Design review: a 65-residue minibinder against a four-helix bundle copper-binding protein

The target is a four-helix bundle copper-binding protein from Cryobacterium; the sequence shown may be one domain of it.

Target sequence: MNANLFAAASPVEVQDCIDACTDLERISEDCAEACLRLHGGDDDVTECFLADLDCVEVCAATNRLLGWRSRSDGPTTQAMLQACREAASVSIAACERMLPGRPHWTSCVPAAHRAIAACTALLEVFEPDAV

Starting design, the first baseline: MNVSKKPKLLILFFAQLVEEKPEKLDFAIEQLKRAFFTEDEKKVLIEILKSSDNPNAQKLIKVVE

Structure prediction before any mutation:
């Protein structure tokens, strides 16, 4: 009697993804601000700064789409979850290049992995079985 | 006032970059040309750039306009 595909994901799974993206957004903003306090002549700092800003925007958008409960598993939300995984993956690579000797960036890698895992779990539930 | 943080952080980062490393000016211009700014954002960003004493940071004004 489910009139829509939204019943495939539990409210806990959706909320876990919202929480992971909220945390990554906050941590990415903090990391971008930390990059600004470093002198930006280093290419690794610039790449980290740009990746962090992308994560801020993509995570915020993902949270807003997931908050639309009647539409949270539609194709637009699925595309945004894939974009969020990509932005988080780029951030991991950039933050890992910063990590030797710079403990401030230690938190961004686990937060990005957590967001990727949460987005992946929703995508596996939301994707159609039709092939 | 109603401008998100991303445009402000972007302009502050690249203004600082070109002040410290003038040879990065062309790189900063190329990065800022890829950015999309609303008209309200442009006004705020231009004010930030105009407040700088550094002539290389002021060169970024034309990129934002």
């Amino acid at each position: 009697m489910n009139a829509n595909l939204f019943a495939a994901a539990s409210p806990v799974e959706v909320q876990d993804c919202i929480d992971a993206c909220t945390d990554l957004e906050r941590i990415s903003e903090d990391c971008a601000e930390a990059c600004l306090r470093l002198h930006g002549g280093d290419d690794d700092v610039t790449e980290c700064f740009l990746a962090d800003l992308d994560c801020v925007e993509v995570c915020a958008a993902t949270n807003r789409l997931l908050g639309w409960r009647s539409r949270s598993d539609g194709p637009t939300t699925q595309a945004m979850l894939q974009a969020c995984r990509e932005a988080a993956s780029v951030s991991i690579a950039a933050c890992e290049r910063m990590l030797p000797g710079r403990p401030h960036w230690t938190s961004c890698v686990p937060a990005a992995h957590r967001a990727i895992a949460a987005c992946t779990a929703l995508l596996e539930v939301f994707e159609p079985d039709a092939v | 006032m109603n401008v998100s943080k991303k445009p402000k952080l972007l302009i502050l980062f690249f203004a600082q970059l070109v002040e410290e490393k003038p040879e990065k000016l062309d790189f900063a211009i190329e990065q800022l040309k890829r950015a999309f700014f609303t008209e309200d954002e442009k006004k705020v960003l231009i004010e930030i750039l105009k407040s700088s004493d550094n002539p290389n940071a002021q060169k970024l004004i034309k990129v934002v306009e």

Nothing here was measured in a laboratory: the structures are computed models, and each effect was called from a structure prediction model's own score for the interface.

The first trial made three mutations in the binder's first helix: K6R, F13Y and E20H. In the baseline, Lys6 lay against the target's Leu53 and Glu57. Phe13 was buried among the target's Cys35, Leu36, Val45, Thr46 and Phe49, and Glu20 hydrogen-bonded to the target's His39. The sequence containing K6R, F13Y and E20H was predicted to bind the target more tightly, and it became the new baseline. Arg6 kept its neighbors and added a salt bridge to the target's Asp54. Tyr13 kept all five contacts and added hydrogen bonds to Thr46, including one to its backbone. His20 exchanged the hydrogen bond for packing on His39 and Gly40. A likely contributor is the tyrosine hydroxyl, which offers polar contacts that phenylalanine cannot, though the three changes were not separated.

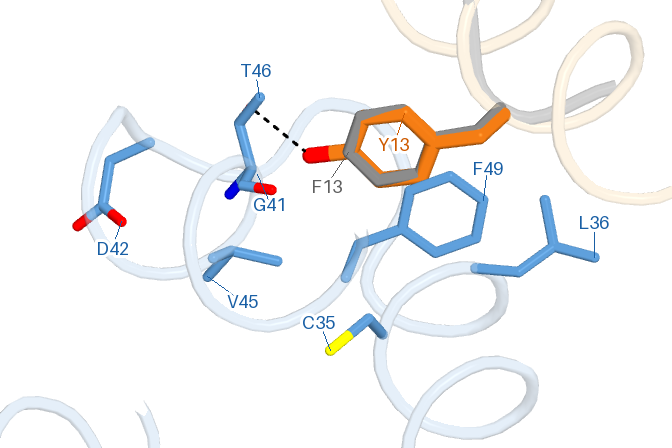
F13Y in the binder, with the old side chain gray, the new one orange and target residues including Cys35, Leu36, Val45, Thr46 and Phe49 in blue. Throughout, dashed lines are the polar contacts of just the one model drawn; the description keeps to bonds found in a majority of the models.

Trial 2 combined K5M, Q16F and K21Q. Lys5, near the start of helix 1, formed a salt bridge with the target's Glu29. Gln16 rested on His39, and Lys21, in the loop after the helix, hydrogen-bonded to the backbone of the target's Gly40 and Gly41. Once this variant is considered, binding to the target is expected to decrease sharply relative to the baseline, which stayed in place. The model could not place the binder reliably, so there are no new contacts to read. One plausible factor is the loss of two positive charges beside an acidic surface.

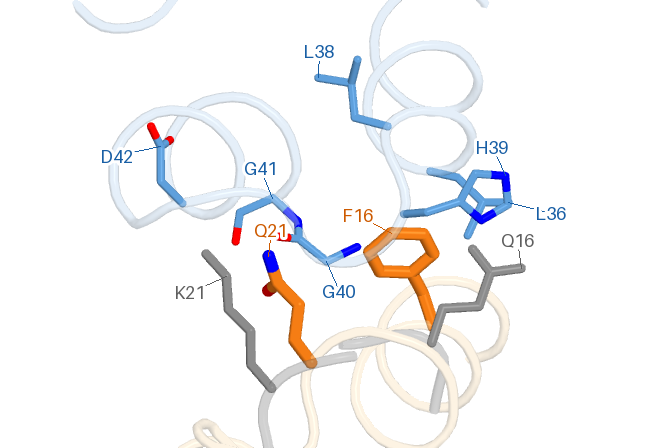
Q16F and K21Q, with the variant laid onto the earlier design's pose, near the target's Leu36, His39, Gly40 and Gly41.

Trial 3 changed two neighbors in helix 1, L12M and Y13L. Leu12 sat against the target's Leu36, while Tyr13 held the five-residue pocket and its hydrogen bonds to Thr46. The pair is likely a setback, and a large one by prediction, so the baseline did not change. No dependable placement emerged for either new side chain. Leucine has neither an aromatic ring nor a hydroxyl, which may be part of the reason, but L12M came with it.

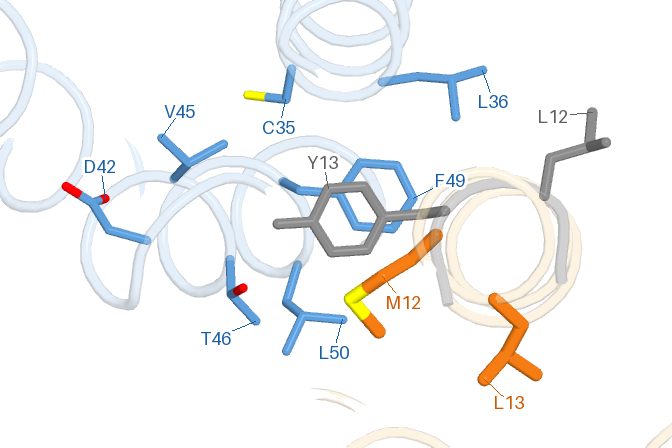
Y13L and L12M, with the variant laid onto the earlier design's pose, near the target's Cys35, Leu36, Val45, Thr46 and Phe49.

Trial 4 altered three consecutive positions: L12Q, Y13L and F14M. Leu12 and Tyr13 made the contacts just described, and Phe14 lay on the target's Leu50. Against the baseline, the triple variant loses on predicted affinity by a wide margin, and it was not carried forward. Again the binder had no trustworthy position in the model. The mutations replaced two aromatic rings and put a polar side chain at a greasy contact, changes that could each weaken a hydrophobic surface.

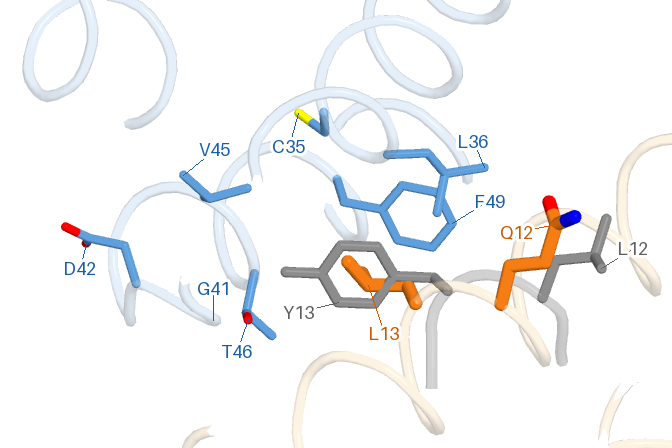
Y13L and L12Q, near the target's Cys35, Leu36, Val45, Thr46 and Phe49.

Trial 5 moved one step along the same helix with L9I and L10P. Leu9 fitted against the target's Glu33, Phe49 and Leu53, and Leu10 also touched Leu53. The variant's predicted affinity for the target decreased greatly, leaving the baseline as it was. The model gave no reliable contacts for Ile9 or Pro10. Proline tends to disrupt the interior of a helix, so L10P may have disturbed the segment that carries most of the interface; the effect of L9I alone remains unknown.

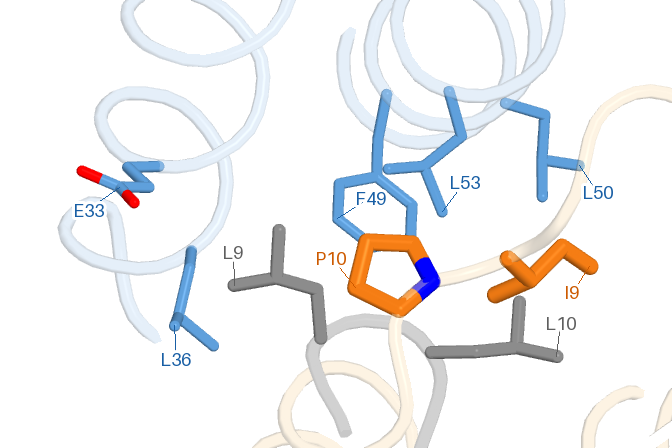
L9I and L10P, with the variant laid onto the earlier design's pose, near the target's Glu33, Phe49, Leu50 and Leu53.

Trial 6 paired L9K with Y13L. The residues replaced were Leu9, on Glu33, Phe49 and Leu53 of the target, and Tyr13, in the pocket around Thr46. The predicted binding outcome, with the baseline as the point of comparison, is a large loss, and the baseline remained. Neither new side chain had a pose worth interpreting. Lysine could in principle meet Glu33, but its charge is a poor match for Phe49 and Leu53, which may have counted against it.

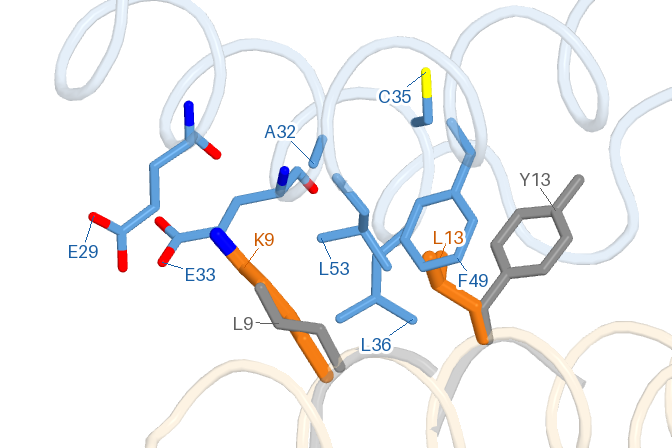
Y13L and L9K, with the variant laid onto the earlier design's pose, near the target's Glu33, Cys35, Leu36, Phe49 and Leu53.

Trial 7 joined L9K to Y13A and Q16V. The first two positions had the contacts already given, and Gln16 rested on the target's His39. The sequence containing these three mutations was predicted to bind the target far more loosely, so the baseline held. The model again failed to settle on an interface. Alanine is much smaller than tyrosine and would leave most of that pocket unfilled, a likely but unisolated part of the loss.

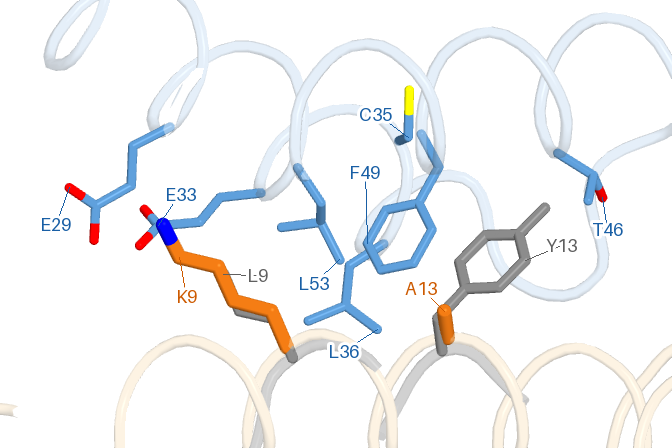
Y13A and L9K, with the variant laid onto the earlier design's pose, near the target's Glu33, Cys35, Leu36, Thr46 and Phe49.

Trial 8 introduced K5P, L12I and Q16K. Lys5 paired with the target's Glu29, Leu12 lay on Leu36, and Gln16 lay on His39. Once the variant is considered, binding is expected to decrease relative to the baseline, which was kept. Here the model did show an interface. Ile12 preserved the contact with Leu36, but Pro5 made only a marginal approach to the target's Glu57, and Lys16 only fleeting ones to Leu36, His39 and Gly40. Losing the charge pairing at position 5 probably contributed.

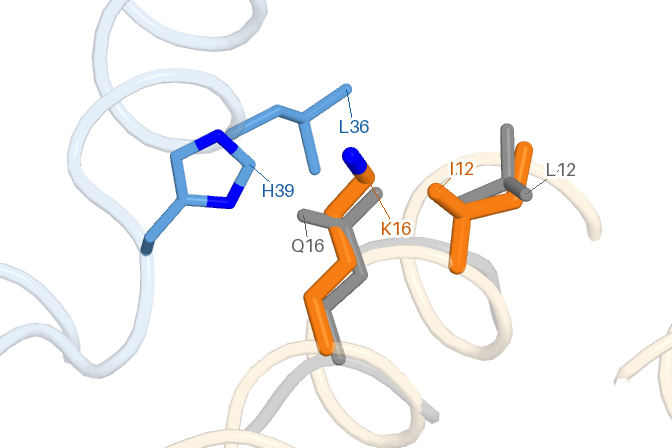
Q16K and L12I, near the target's Leu36 and His39.

Trial 9 moved away from helix 1, with F27L in helix 2, L45G in helix 3 and A57V in helix 4. Phe27 touched the target's Thr46; Leu45 and Ala57 had no lasting contact with the target. The triple variant is likely an improvement, by prediction, and became the new baseline. Leu27 no longer held Thr46 steadily, and positions 45 and 57 still made no lasting contact. The binder's Ser4 gained a hydrogen bond to the target's Glu57, but the contacts do not clearly explain the gain.

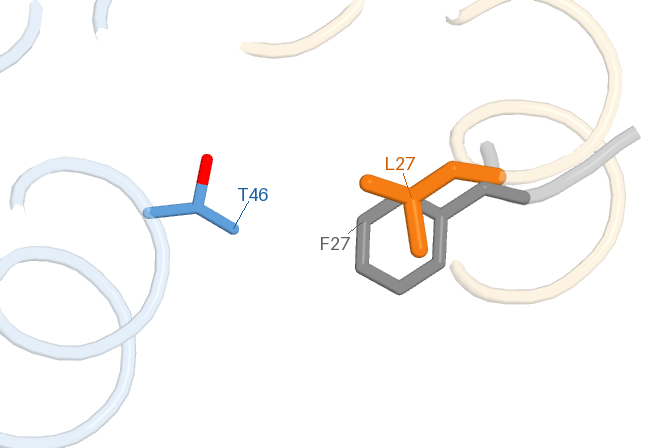
F27L, near the target's Thr46.

Trial 10 returned to helix 1 with R6Y, L9M and Q16N. In the new baseline, Arg6 formed a salt bridge with the target's Asp54 and lay on Glu57. Leu9 filled its place by Glu33, Phe49 and Leu53, and Gln16 hydrogen-bonded to the backbone of Gly40. Against the baseline, the variant loses on predicted affinity by a wide margin, and it was dropped. Tyr6 touched Val56 and Glu57, Met9 kept Leu9's contacts and added Ala32, and Asn16 hydrogen-bonded to the backbone of Leu38 instead. Tyrosine cannot replace arginine's positive charge near Asp54 and Glu57, which may account for some of the drop.

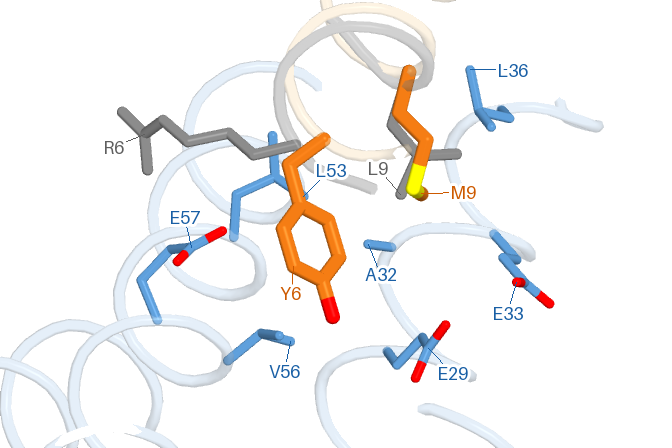
L9M and R6Y, near the target's Ala32, Glu33, Leu53, Val56 and Glu57.

Trial 11 replaced two prolines, with P7A in helix 1 and P55E in helix 4. Neither proline had a lasting contact with the target. The variant's predicted affinity for the target increased, and it became the new baseline. Ala7 and Glu55 made no lasting contact either, and Ser4 lost its hydrogen bond to Glu57. Nothing at the interface accounts for the gain; easier helix formation without the prolines is one possibility.

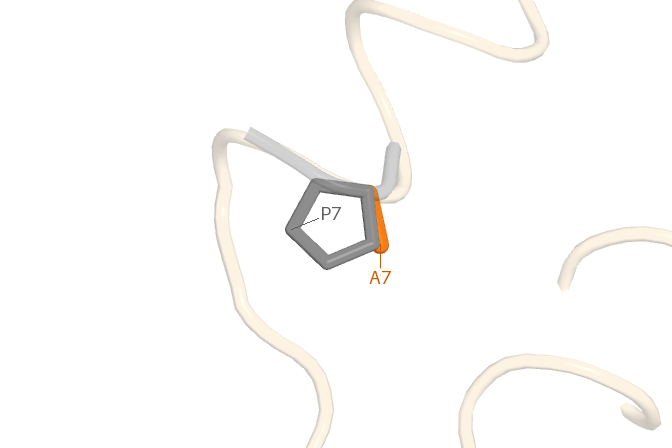
P7A, with no target residue close enough to be drawn.

Trial 12 made K5L, Y13L and F14M on this baseline. Lys5 now formed salt bridges with both Glu29 and Glu33 of the target. Tyr13 occupied its usual pocket, and Phe14 lay on Thr46 and Leu50. The predicted binding outcome, compared with the baseline, is a large loss, so the baseline stayed. The binder's placement could not be trusted. The variant gave up a charge facing two acids as well as two aromatic rings, and any of these could have contributed.

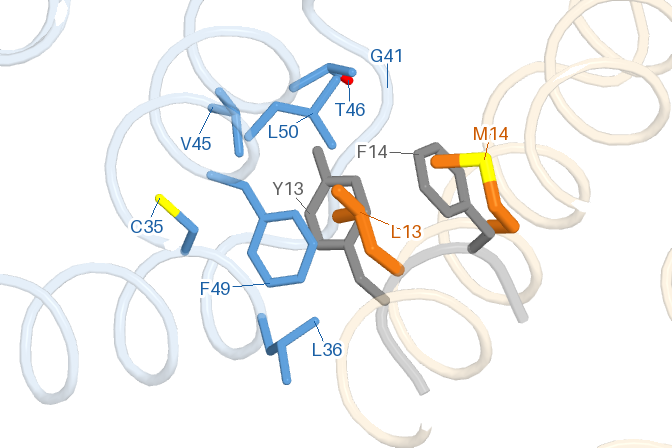
Y13L and F14M, near the target's Cys35, Leu36, Val45, Thr46, Phe49 and Leu50.

Trial 13 tested R6K, L9N and Q16E. Arg6 lay on the target's Leu53 and Glu57, Leu9 on Glu33, Phe49 and Leu53, and Gln16 on His39 with a hydrogen bond to the backbone of Gly40. The sequence containing these mutations was predicted to bind the target far more loosely, and the baseline was retained. Lys6 kept both of arginine's contacts. Asn9 kept Phe49 but exchanged Glu33 and Leu53 for Leu36, Glu16 bonded to His39 rather than Gly40, and the binder's Leu12 lost Leu36. A polar asparagine in a largely hydrophobic spot is a reasonable suspect.

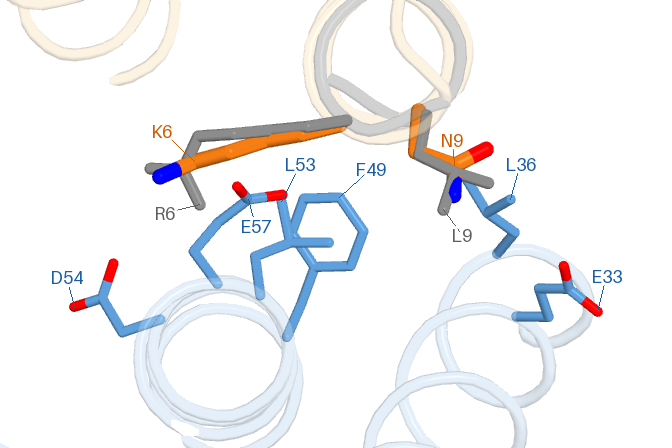
L9N and R6K, near the target's Glu33, Leu36, Phe49, Leu53 and Glu57.

Trial 14 put polar side chains at two aromatic positions, Y13Q and F14N. Tyr13 held the pocket around Thr46, and Phe14 lay on Thr46 and Leu50. Once the variant is considered, binding to the target is expected to decrease sharply relative to the baseline, which was unchanged. No credible interface was modeled. Glutamine and asparagine can form hydrogen bonds but lack an aromatic surface, which probably suits these hydrophobic surroundings poorly.

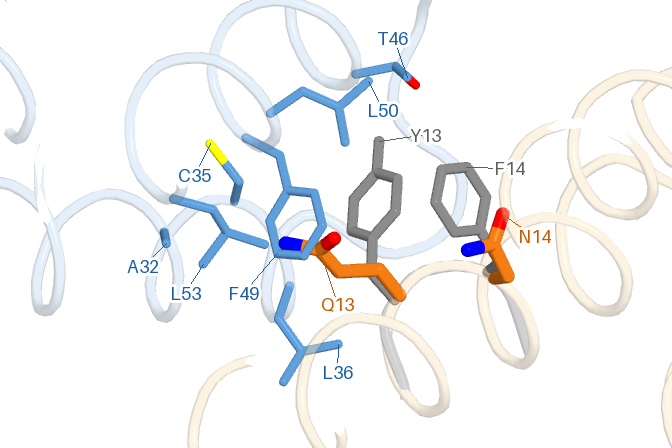
Y13Q and F14N, with the variant laid onto the earlier design's pose, near the target's Cys35, Leu36, Thr46, Phe49 and Leu50.

Trial 15 combined L9A, L10Q and K21R. Leu9 touched the target's Glu33, Phe49 and Leu53, Leu10 touched Leu53, and Lys21 hydrogen-bonded to the backbone of Gly40. The variant is likely a setback, again a large one by prediction, and the baseline stood. Ala9 reached only Phe49, while Gln10 stayed on Leu53. Arg21 kept Gly40 and added the backbone of Gly41, yet the binder's Lys5 lost its contacts with Glu29 and Glu33. Alanine's smaller size fits the thinner contact at position 9.

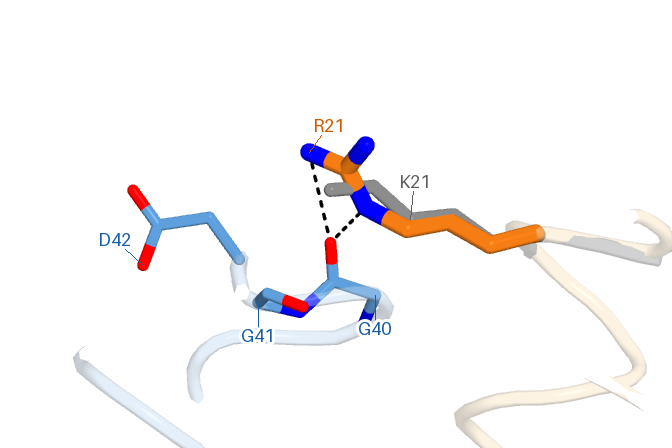
K21R, near the target's Gly40, Gly41 and Asp42.

Trial 16 made K5M, L12A and L27A. Lys5 paired with the target's Glu29 and Glu33, Leu12 lay on Leu36, and Leu27 only grazed Thr46. Against the baseline, the variant loses on predicted affinity, and it was not adopted. Met5 made only a passing contact with Glu29, Ala12 still reached Leu36, and Ala27 had no lasting contact. Methionine cannot form the salt bridges, the clearest visible difference.

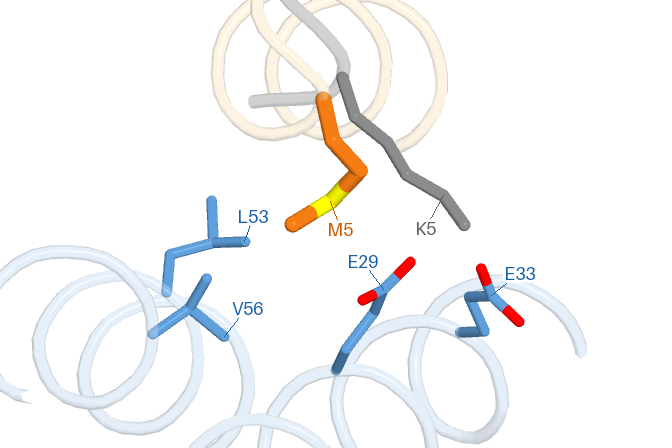
K5M, near the target's Glu29, Glu33, Leu53 and Val56.

The best design overall is therefore the one from trial 11, with a large predicted improvement over the start. It carries K6R, P7A, F13Y, E20H, F27L, L45G, P55E and A57V.

Final design: MNVSKRAKLLILYFAQLVEHKPEKLDLAIEQLKRAFFTEDEKKVGIEILKSSDNENVQKLIKVVE

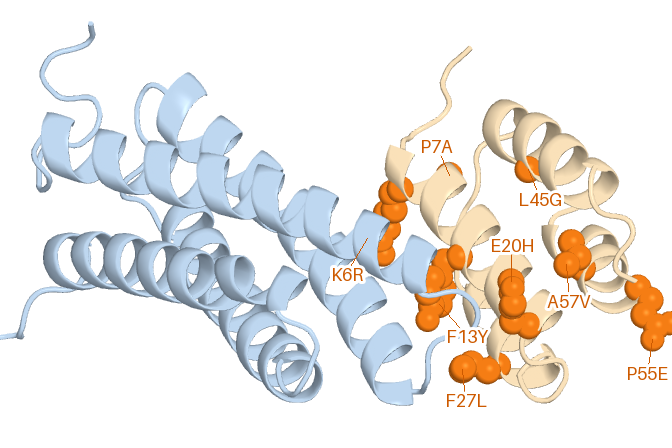
The whole final complex, with the target pale blue, the binder pale orange and the side chains that differ from the start shown as orange spheres.

Taken together, the predictions favor a binder whose first helix presents a hydrophobic face edged with positive charge. Position 13 is the center of that face. Tyrosine is the choice to keep there, because it fills the pocket of Cys35, Leu36, Val45, Thr46 and Phe49 and also hydrogen-bonds to Thr46. Every variant with leucine, alanine or glutamine at this position fell far behind, though always alongside other mutations. Phenylalanine at 14 and leucine at 9 and 10 complete the contact with Thr46, Phe49, Leu50 and Leu53. No replacement tried at these three positions was in a winning variant, but none was tested alone. Position 12 needs a hydrophobic side chain against Leu36; isoleucine and alanine kept that contact, so its exact shape is less certain.

At the edges, charge seems to matter. Lysine at position 5 faces Glu29 and Glu33, and all the variants that replaced it with methionine, proline or leucine lost ground. Arginine at 6 suits the area around Leu53, Asp54 and Glu57. Lysine at 24 pairs with the target's Asp43 and was never varied. Near the loop of His39, Gly40 and Gly41, glutamine at 16, histidine at 20 and lysine at 21 form a polar fringe. Substitutions at 16 and 21 appeared only in losing combinations, and histidine at 20 arrived with two other changes.

The predictions therefore advise against shrinking the aromatic residues, placing polar or charged groups at position 9, putting proline within the contact helix, or neutralizing position 5. Positions away from the target still deserve attention: two of the three predicted gains came from sets of mutations made largely or wholly outside the interface, for reasons the contacts do not reveal. Testing single mutations would be the most useful way to separate these effects.